The target is the HTH-type transcriptional repressor KstR2 from Thermodesulfobacteriota.

Target sequence: MANKNNTRELLLAVATELIYKKGYSGTSIRDVGMKAKMSNSLLYHYFKDKEDILFQIILAESQELLGRLLDIEKRVEDPLDRLKEMFTIHIGHGLKKQSKILVEELNWVTGKRKTTLNSYQQQIYGVYVRQLRSLTEEGRIQGVPPSVAAFSIFGMINWFYKWYKEGGALSTEEVSKALMKVAFYGLMGLEPNNGEV

Starting nanobody: ELQLVESGGGLVQAGGSLTVSCAASGRTFSTFTMGWSRQAPGKERELVAVIDFDGATEYADTVKGRFTISRDNAKNTLYLQMNSLKPEDTAMYYCAAGGWFFQGFEYWGQGTQVTVSG

A model of the two together, with the target as the first chain:
Amino acid sequence: MANKNNTRELLLAVATELIYKKGYSGTSIRDVGMKAKMSNSLLYHYFKDKEDILFQIILAESQELLGRLLDIEKRVEDPLDRLKEMFTIHIGHGLKKQSKILVEELNWVTGKRKTTLNSYQQQIYGVYVRQLRSLTEEGRIQGVPPSVAAFSIFGMINWFYKWYKEGGALSTEEVSKALMKVAFYGLMGLEPNNGEV
Amino acid sequence: ELQLVESGGGLVQAGGSLTVSCAASGRTFSTFTMGWSRQAPGKERELVAVIDFDGATEYADTVKGRFTISRDNAKNTLYLQMNSLKPEDTAMYYCAAGGWFFQGFEYWGQGTQVTVSG
């Protein structure tokens, strides 16, 4: 018999696969149990309800991403170098089914669970905006509020999570480089000419 | 759904002060980045001030040093204290909140009018 941590991780992996393929509303606790070859009563030993399963999938992904972004902030000194590494890591999470579930299914999570997940989204945003504020204070970004620059970066990342498919024409590395070029050359270098648009 | 209602606008003389407020309801206020924007007739909307959930602030150059954004999470209320007001500060002032994915301000109030005479 699998130990408690092994069984929980198996159940989360099975649920992730089913929700990714069929959506949250199209997946039942019974579906998860049948795919994992476990009884419904065993599932309820690990998870309070279906929403708890979705919550735990999104929470684990949010915790992993935040941890990696904070590690970059601690290890890398220059704010621009931080943003480049953070963006690369963040785009790389687009390969994960959990990230697609996050952007597609978050609205099914309610109450305290959703407040907890939003706290992680706030902290992830905070990591980026701190770098952008530092660059603005150093005079390396001008004419763009740091919060708006962060919104634009997240707009690119979240949109990428929605459209990107494994095995397409471009790797995540190629997409990351293209999006960084759009984001960071725009933020760092190009000024409109006076009197010209 | 987050609902935002502004109040405290009015007529004030140039050089005067005014505080506008924004009451938030429907969702947890404390987890949102909040902001104030303004729009004068015939002009584009201008982002004036932003305050993050942790209290960090940003200001437009046109108001820096004169305006102060603050939040009271216990009262679910956002404030904009406006000092040394000028006629060019005349505008409809809008409260705004960022969305769950932080890719823009997604929730907006209906606005409160501030008119600076003289």
């Amino acid at each position: 018999m699998a130990n408690k941590n092994n069984t929980r991780e198996l159940l989360l992996a099975v649920a992730t696969e089913l929700i990714y393929k069929k959506g949250y509303s199209g997946t039942s606790i019974r579906d998860v149990g049948m795919k994992a070859k476990m009884s419904n009563s065993l599932l309820y030993h690990y998870f309070k309800d279906k929403e708890d399963i979705l919550f735990q999938i999104i929470l684990a992904e949010s915790q992993e991403l935040l941890g990696r972004l904070l590690d970059i902030e601690k290890r890398v000194e220059d704010p621009l170098d931080r943003l480049k590494e953070m963006f690369t890591i963040h785009i790389g999470h687009g390969l994960k089914k959990q990230s697609k579930i996050l952007v597609e299914e978050l609205n099914w999570v309610t109450g305290k669970r959703k407040t907890t997940l939003n706290s992680y989204q706030q902290q992830i945003y905070g990591v980026y905006v701190r770098q952008l504020r530092s660059l603005t204070e150093e005079g390396r970004i001008q004419g763009v509020p740091p919060s708006v620059a962060a919104f634009s970066i997240f707009g690119m990342i979240n949109w990428f999570y929605k459209w990107y498919k494994e095995g397409g024409a471009l790797s995540t590395e190629e997409v990351s480089k293209a999006l960084m070029k759009v984001a960071f050359y725009g933020l760092m270098g190009l000024e409109p000419n006076n009197g010209e648009v | 759904e987050l609902q935002l209602v502004e109040s405290g606008g009015g007529l004030v003389q140039a050089g005067g002060s005014l505080t506008v407020s924004c009451a938030a309801s429907g969702r947890t206020f404390s987890t949102f980045t909040m902001g104030w924007s303004r729009q004068a007739p015939g002009k584009e909307r201008e982002l004036v001030a932003v305050i993050d959930f942790d209290g960090a602030t940003e200001y437009a150059d046109t108001v820096k040093g004169r305006f102060t954004i603050s939040r009271d999470n216990a009262k679910n209320t956002l404030y904009l204290q406006m000092n040394s007001l000028k006629p060019e500060d005349t505008a409809m002032y809008y409260c705004a909140a960022g969305g769950w994915f932080f890719q823009g301000f997604e929730y907006w109030g209906q606005g409160t009018q501030v008119t600076v005479s003289g």

All structures and binding changes described here were predicted by a computational model, not measured.

## Round 1: Thr33Ala

The binder's Thr33, in CDR1, became alanine. The starting design had no reliable pose, so the threonine's contacts were unknown. Relative to the start, Thr33Ala was predicted to be detrimental to binding. The variant could not be placed confidently either, and was dropped.

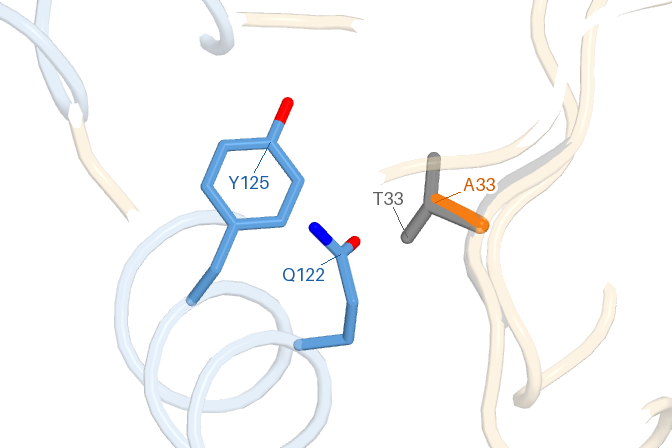
Thr33Ala near target Gln122 and Tyr125, with the old binder laid onto the new pose, the old side chain gray, the new one orange and target residues blue. These views use one predicted model apiece and draw its polar contacts as dashes; only those that persist from model to model count as bonds in the text.

## Round 2: Thr33Asn

The same threonine became asparagine. Swapping in this polar amide left a weaker predicted binder. The pose stayed uncertain, offering no explanation.

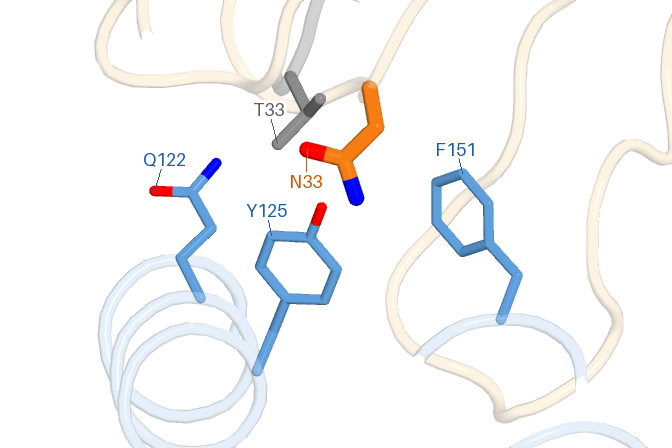
Thr33Asn with target Gln122, Tyr125 and Phe151.

## Round 3: Thr33Ser

Serine kept the threonine's hydroxyl and removed its methyl group. Following Thr33Ser, the nanobody was expected to bind more weakly. Again no dependable pose emerged, and the start remained the running best.

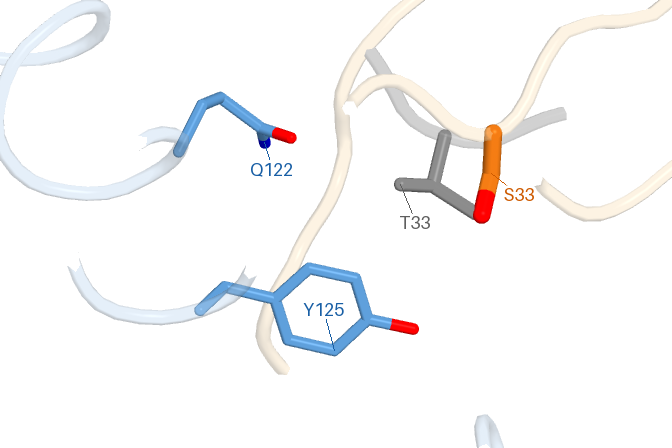
Thr33Ser beside target Gln122 and Tyr125.

## Round 4: Gly98Thr

In CDR3, the binder's Gly98, whose contacts were also unknown, became threonine. The substitution greatly enhanced predicted affinity and was carried forward.

The complex now had a credible pose, with Thr98 resting against target Phe151. Threonine may have helped by supplying a packing surface and by restricting a backbone that glycine left flexible.

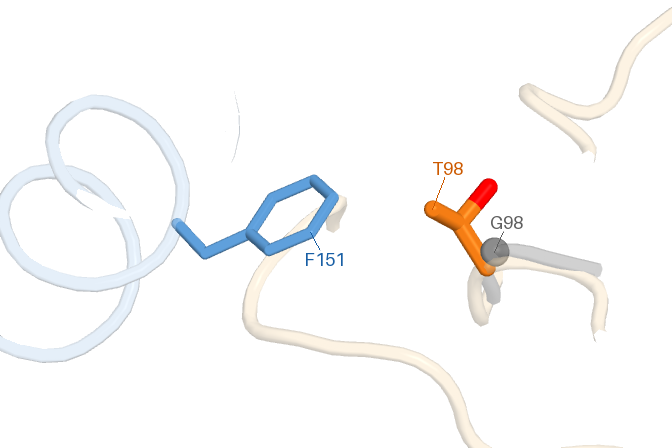
Gly98Thr beside target Phe151.

## Round 5: Phe101Tyr and Gln103Thr

Two CDR3 residues changed together. The binder's Phe101 had touched target Leu102, Val103, Leu106 and Asn158, with a backbone hydrogen bond to the last. Its Gln103 had lain against target Gly155 and also bonded to Asn158. With Phe101Tyr and Gln103Thr, the modelled hold on the target was about unchanged, and neither was kept.

Tyr101 hydrogen-bonded to the backbone of target Val103 but left both leucines, while Thr103 traded the Asn158 bond for contact with target Phe154. Gains and losses may have cancelled.

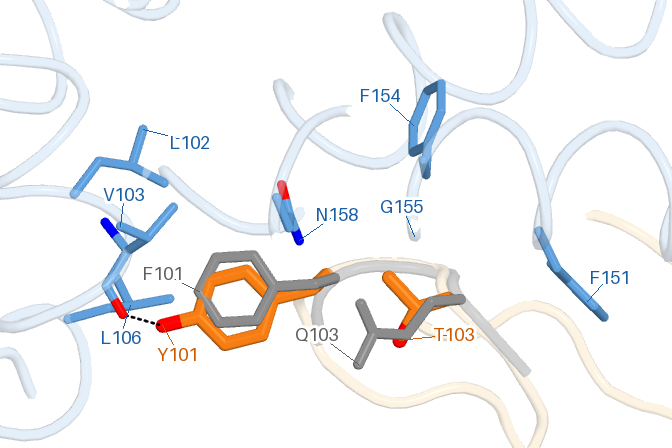
Phe101Tyr and Gln103Thr with target Val103, Phe154, Gly155 and Asn158.

## Round 6: Phe102Met

The binder's Phe102, in CDR3, had leaned on target Gln121, Gln122 and Tyr125. Against the running best, Phe102Met won on predicted binding and was adopted.

Met102 kept target Gln122 and Tyr125 and reached Phe154 in place of Gln121. Elsewhere, binder Thr33 gained a backbone hydrogen bond to target Gln122, while binder Phe101 lost target Leu102. The flexible methionine perhaps fitted among the target's aromatic residues better than a rigid ring.

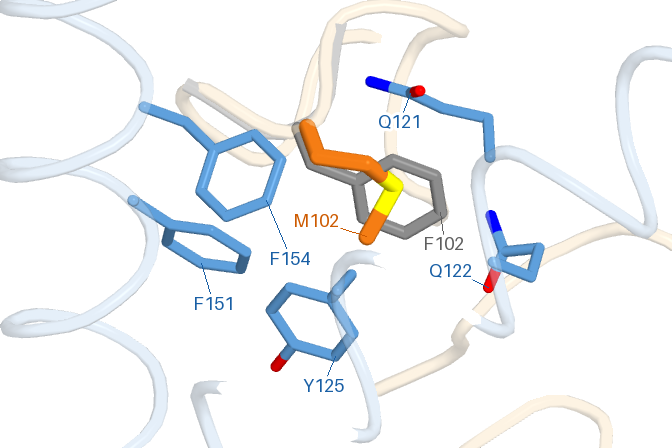
Phe102Met among target Gln121, Gln122, Tyr125 and Phe154.

## Round 7: Glu58Phe

In CDR2, the binder's Glu58 had formed a salt bridge with target Arg133, touched Pro146 and Ser147, and hydrogen-bonded to that serine's backbone and side chain. Relative to the running best, Glu58Phe was predicted to harm binding, so glutamate stayed.

Phe58 lay against target Pro145 and Pro146 but could make none of those polar bonds. Binder Asp52 and Phe53 picked up target Tyr125, while CDR1 lost hydrogen bonds to target Asn118 and Gln122. The new contacts probably could not repay the lost polar network.

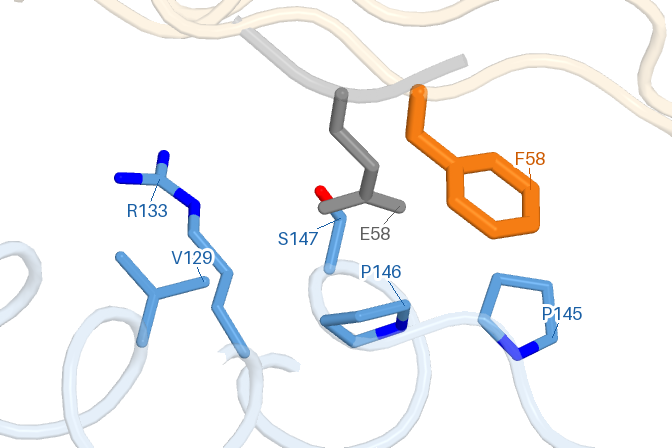
Glu58Phe with target Arg133, Pro145, Pro146 and Ser147.

## Round 8: Phe32Asn and Trp100Phe

The binder's Phe32, in CDR1, had only grazed target Gln122, while its CDR3 Trp100 had contacted target Leu106, Asn118 and Gln121. Swapping in asparagine and phenylalanine, respectively, gave a stronger predicted binder, which became the running best.

Asn32 hydrogen-bonded to target Asn118. Phe100 kept the tryptophan's partners, added target Leu102 and Leu117, and made a backbone hydrogen bond to Gln121. Binder Phe101 also gained contact with target Leu106. The smaller ring may have settled better among the leucines, but either substitution could have driven the gain.

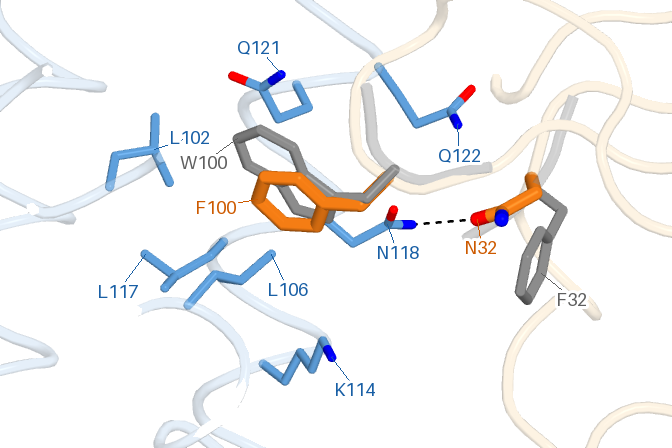
Phe32Asn and Trp100Phe with target Leu102, Leu106, Leu117, Asn118 and Gln121.

## Round 9: Glu58Phe in a new background

In the updated binder, Glu58 still paired with target Arg133 and bonded to Ser147, alongside Pro145 and Pro146. Following Glu58Phe, the nanobody was computed to bind far more weakly, and the change was discarded.

Phe58 retained only the prolines. Despite some new contacts elsewhere, binder Asn32 and Thr33 each lost a hydrogen bond, and Val50 left target Ser147. Losing in both backgrounds suggested that the glutamate's charge and hydrogen bonds mattered.

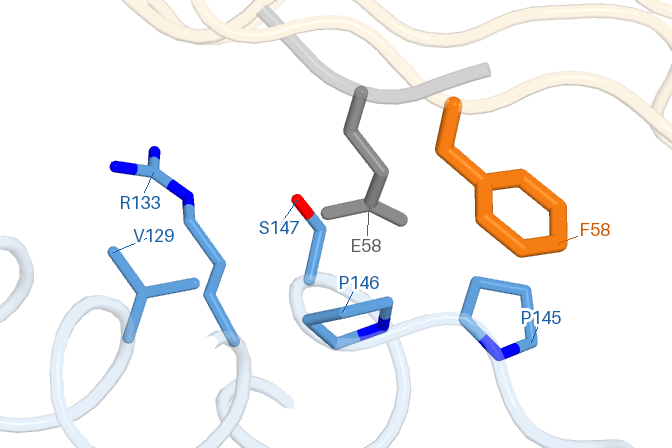
Glu58Phe near target Val129, Arg133, Pro145, Pro146 and Ser147.

## Round 10: Thr33Gln and Met102Leu

The binder's Thr33 had bonded to target Gln122 through both backbone and side chain and touched Tyr125. Its Met102 had contacted target Gln122, Tyr125 and Phe154. Together, Thr33Gln and Met102Leu sharply reduced predicted affinity and were rejected.

Gln33 lost the side-chain bond to target Gln122, although it bonded to Tyr125 and Ser147 and reached Phe151. The binder's new Leu102 exchanged target Phe154 for Gln121. Either the longer glutamine or the branched leucine might have fitted poorly, whatever the added hydrogen bonds offered.

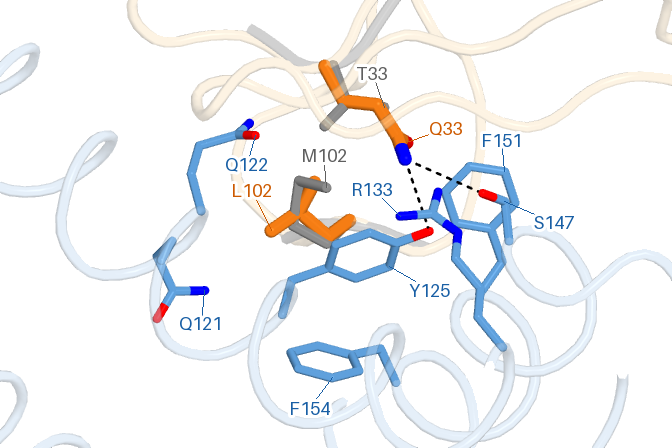
Thr33Gln and Met102Leu with target Gln122, Tyr125, Ser147 and Phe154.

## Round 11: Gly104Tyr and Phe105Tyr

In the binder's CDR3, Gly104 had skimmed target Phe151 and Phe105 had packed against it. With both changed to tyrosine, the modelled hold loosened, and the running best stood.

Both tyrosines met Phe151 much as their predecessors had, but binder Val50 lost target Ser147, and binder Phe100 lost its backbone bond to target Gln121. The added bulk may have nudged the binder out of position.

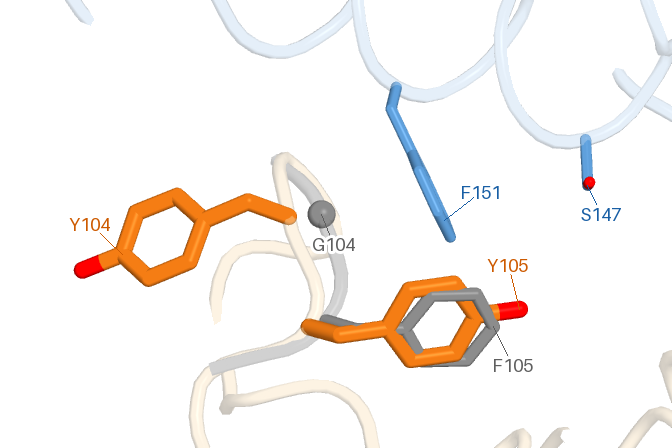
Gly104Tyr and Phe105Tyr with target Ser147 and Phe151.

## Round 12: Val50Ala

The binder's Val50, in CDR2, had rested on target Ser147. Against the running best, Val50Ala lost on predicted binding and was set aside.

Ala50 made no lasting contact with the target. Shortening the side chain probably left a gap, which a new backbone bond from binder Thr31 to target Gln122 did not offset.

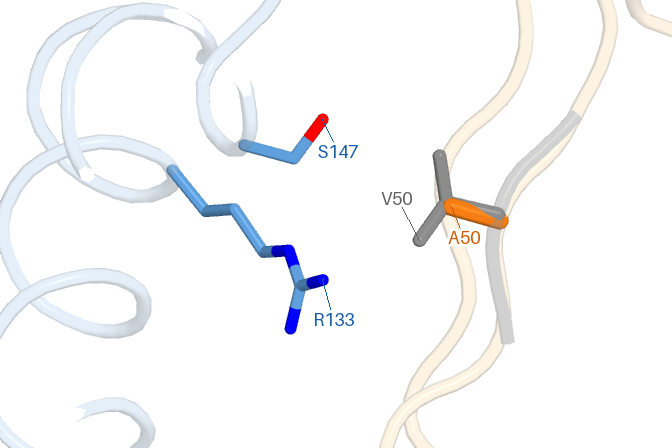
Val50Ala near target Arg133 and Ser147.

## Round 13: Gln103Asn

The binder's Gln103 had touched target Gly155 and hydrogen-bonded to Asn158. Relative to the running best, Gln103Asn was predicted to be roughly neutral, and glutamine stayed.

The shorter amide merely brushed target Phe151, Phe154, Gly155 and Asn158. As in round 5, this position's bond to Asn158 appeared dispensable.

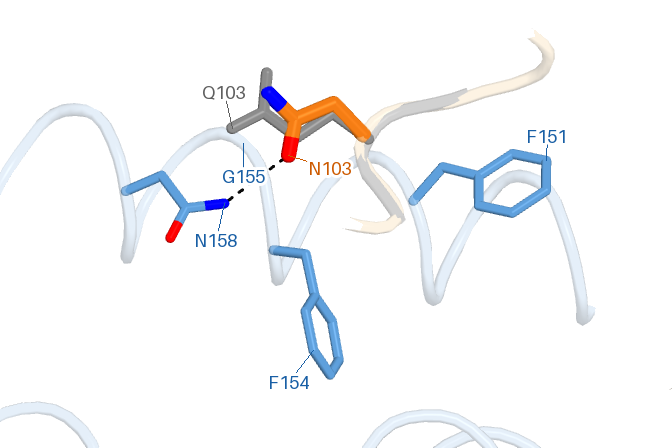
Gln103Asn with target Phe151, Phe154, Gly155 and Asn158.

## Round 14: Thr57Glu

The binder's Thr57, in CDR2, had made only glancing contact with target Arg133. Swapping in glutamate left an about equally good predicted binder, which was not carried forward.

Glu57 found no stable partner on the target. A negative charge in the neighborhood of Arg133 was apparently not enough to form a salt bridge.

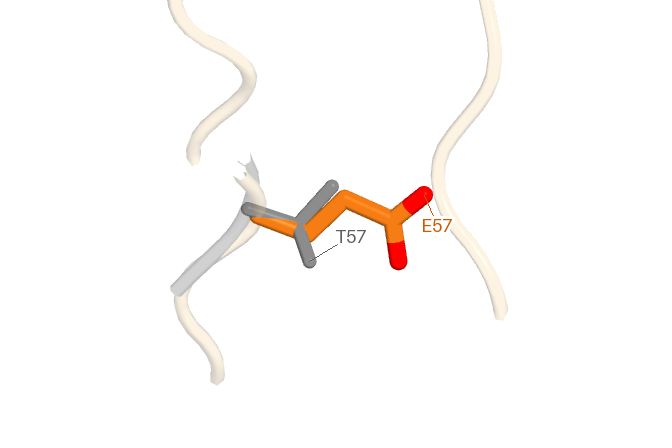
Thr57Glu, with no target residue close enough to be drawn.

## Round 15: Phe100Trp and Met102Pro

The binder's Phe100 had nestled against target Leu102, Leu106, Leu117, Asn118 and Gln121, and its Met102 against target Gln122, Tyr125 and Phe154. Following Phe100Trp and Met102Pro, the nanobody was expected to bind much more weakly, so both were dropped.

Trp100 touched target Leu106, Lys114 and Asn118, giving up the other leucines and the backbone bond to Gln121. Pro102 exchanged target Gln122 for Gln121, and binder Phe101 lost its backbone bond to target Asn158. Proline may have distorted the loop, and tryptophan may have been too bulky, but their effects could not be separated.

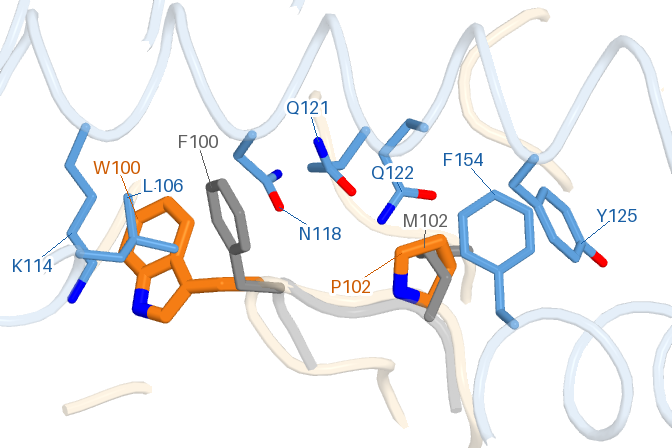
Phe100Trp and Met102Pro with target Leu106, Lys114, Asn118, Tyr125 and Phe154.

## Round 16: Phe101Asn

The binder's Phe101 had covered target Leu102, Val103, Leu106 and Asn158. The Phe101Asn substitution was about neutral for predicted affinity, and phenylalanine was retained.

Asn101 kept only the backbone bond to target Asn158, and binder Phe100 lost target Leu102. The contacts did not explain why shedding so much packing cost so little, though the backbone bond may have mattered more than the ring.

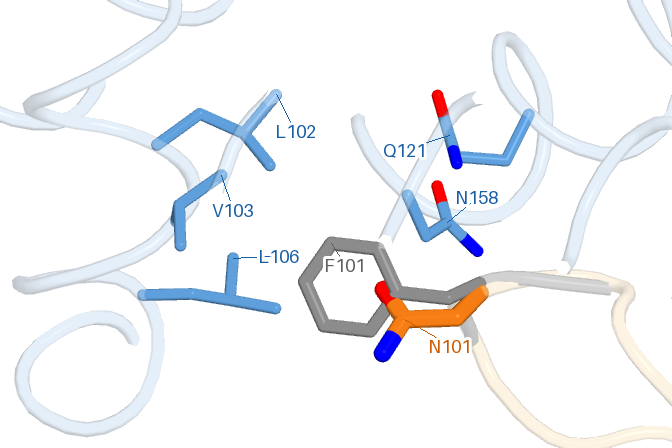
Phe101Asn with target Leu102, Val103, Leu106 and Asn158.

## What the predictions favor

The best design overall came from round 8 and carried Phe32Asn, Gly98Thr, Trp100Phe and Phe102Met. It had a confidently modelled interface and far better predicted binding than the start.

Final sequence: ELQLVESGGGLVQAGGSLTVSCAASGRTFSTNTMGWSRQAPGKERELVAVIDFDGATEYADTVKGRFTISRDNAKNTLYLQMNSLKPEDTAMYYCAATGFFMQGFEYWGQGTQVTVSG

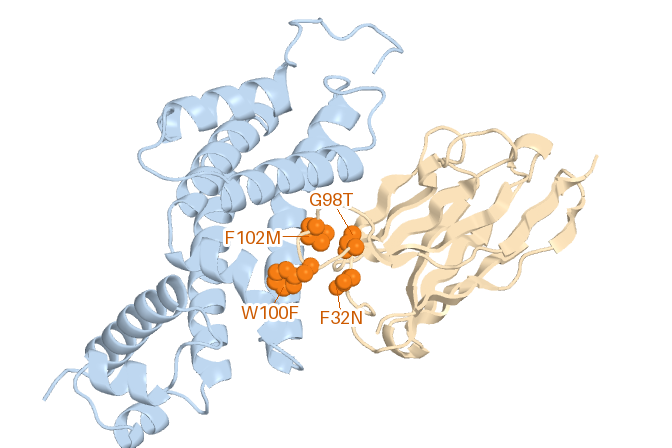
The final complex, with the target pale blue, the binder pale orange and side chains that differ from the start as orange spheres.

In the binder's CDR3, the predictions favor threonine over glycine at 98, where it met target Phe151 and, in the final model, hydrogen-bonded to Gln122. They also favor a flexible methionine at 102, against target Tyr125 and Phe154. Phenylalanine at 100, among the target's leucines, and asparagine at 32, bonded to target Asn118, are supported as a pair.

In CDR2, they favor glutamate at 58 for target Arg133 and Ser147, with valine at 50 packing beside that serine. In CDR1, threonine at 33 engaged target Gln122 and Tyr125, and no replacement improved on it, although the single substitutions were judged without reliable poses.

Binder positions 57, 101 and 103 tolerated the changes tried. The predictions argue against phenylalanine at 58, trimming Val50 to alanine, paired tyrosines at 104 and 105, and the combinations Thr33Gln with Met102Leu and Phe100Trp with Met102Pro.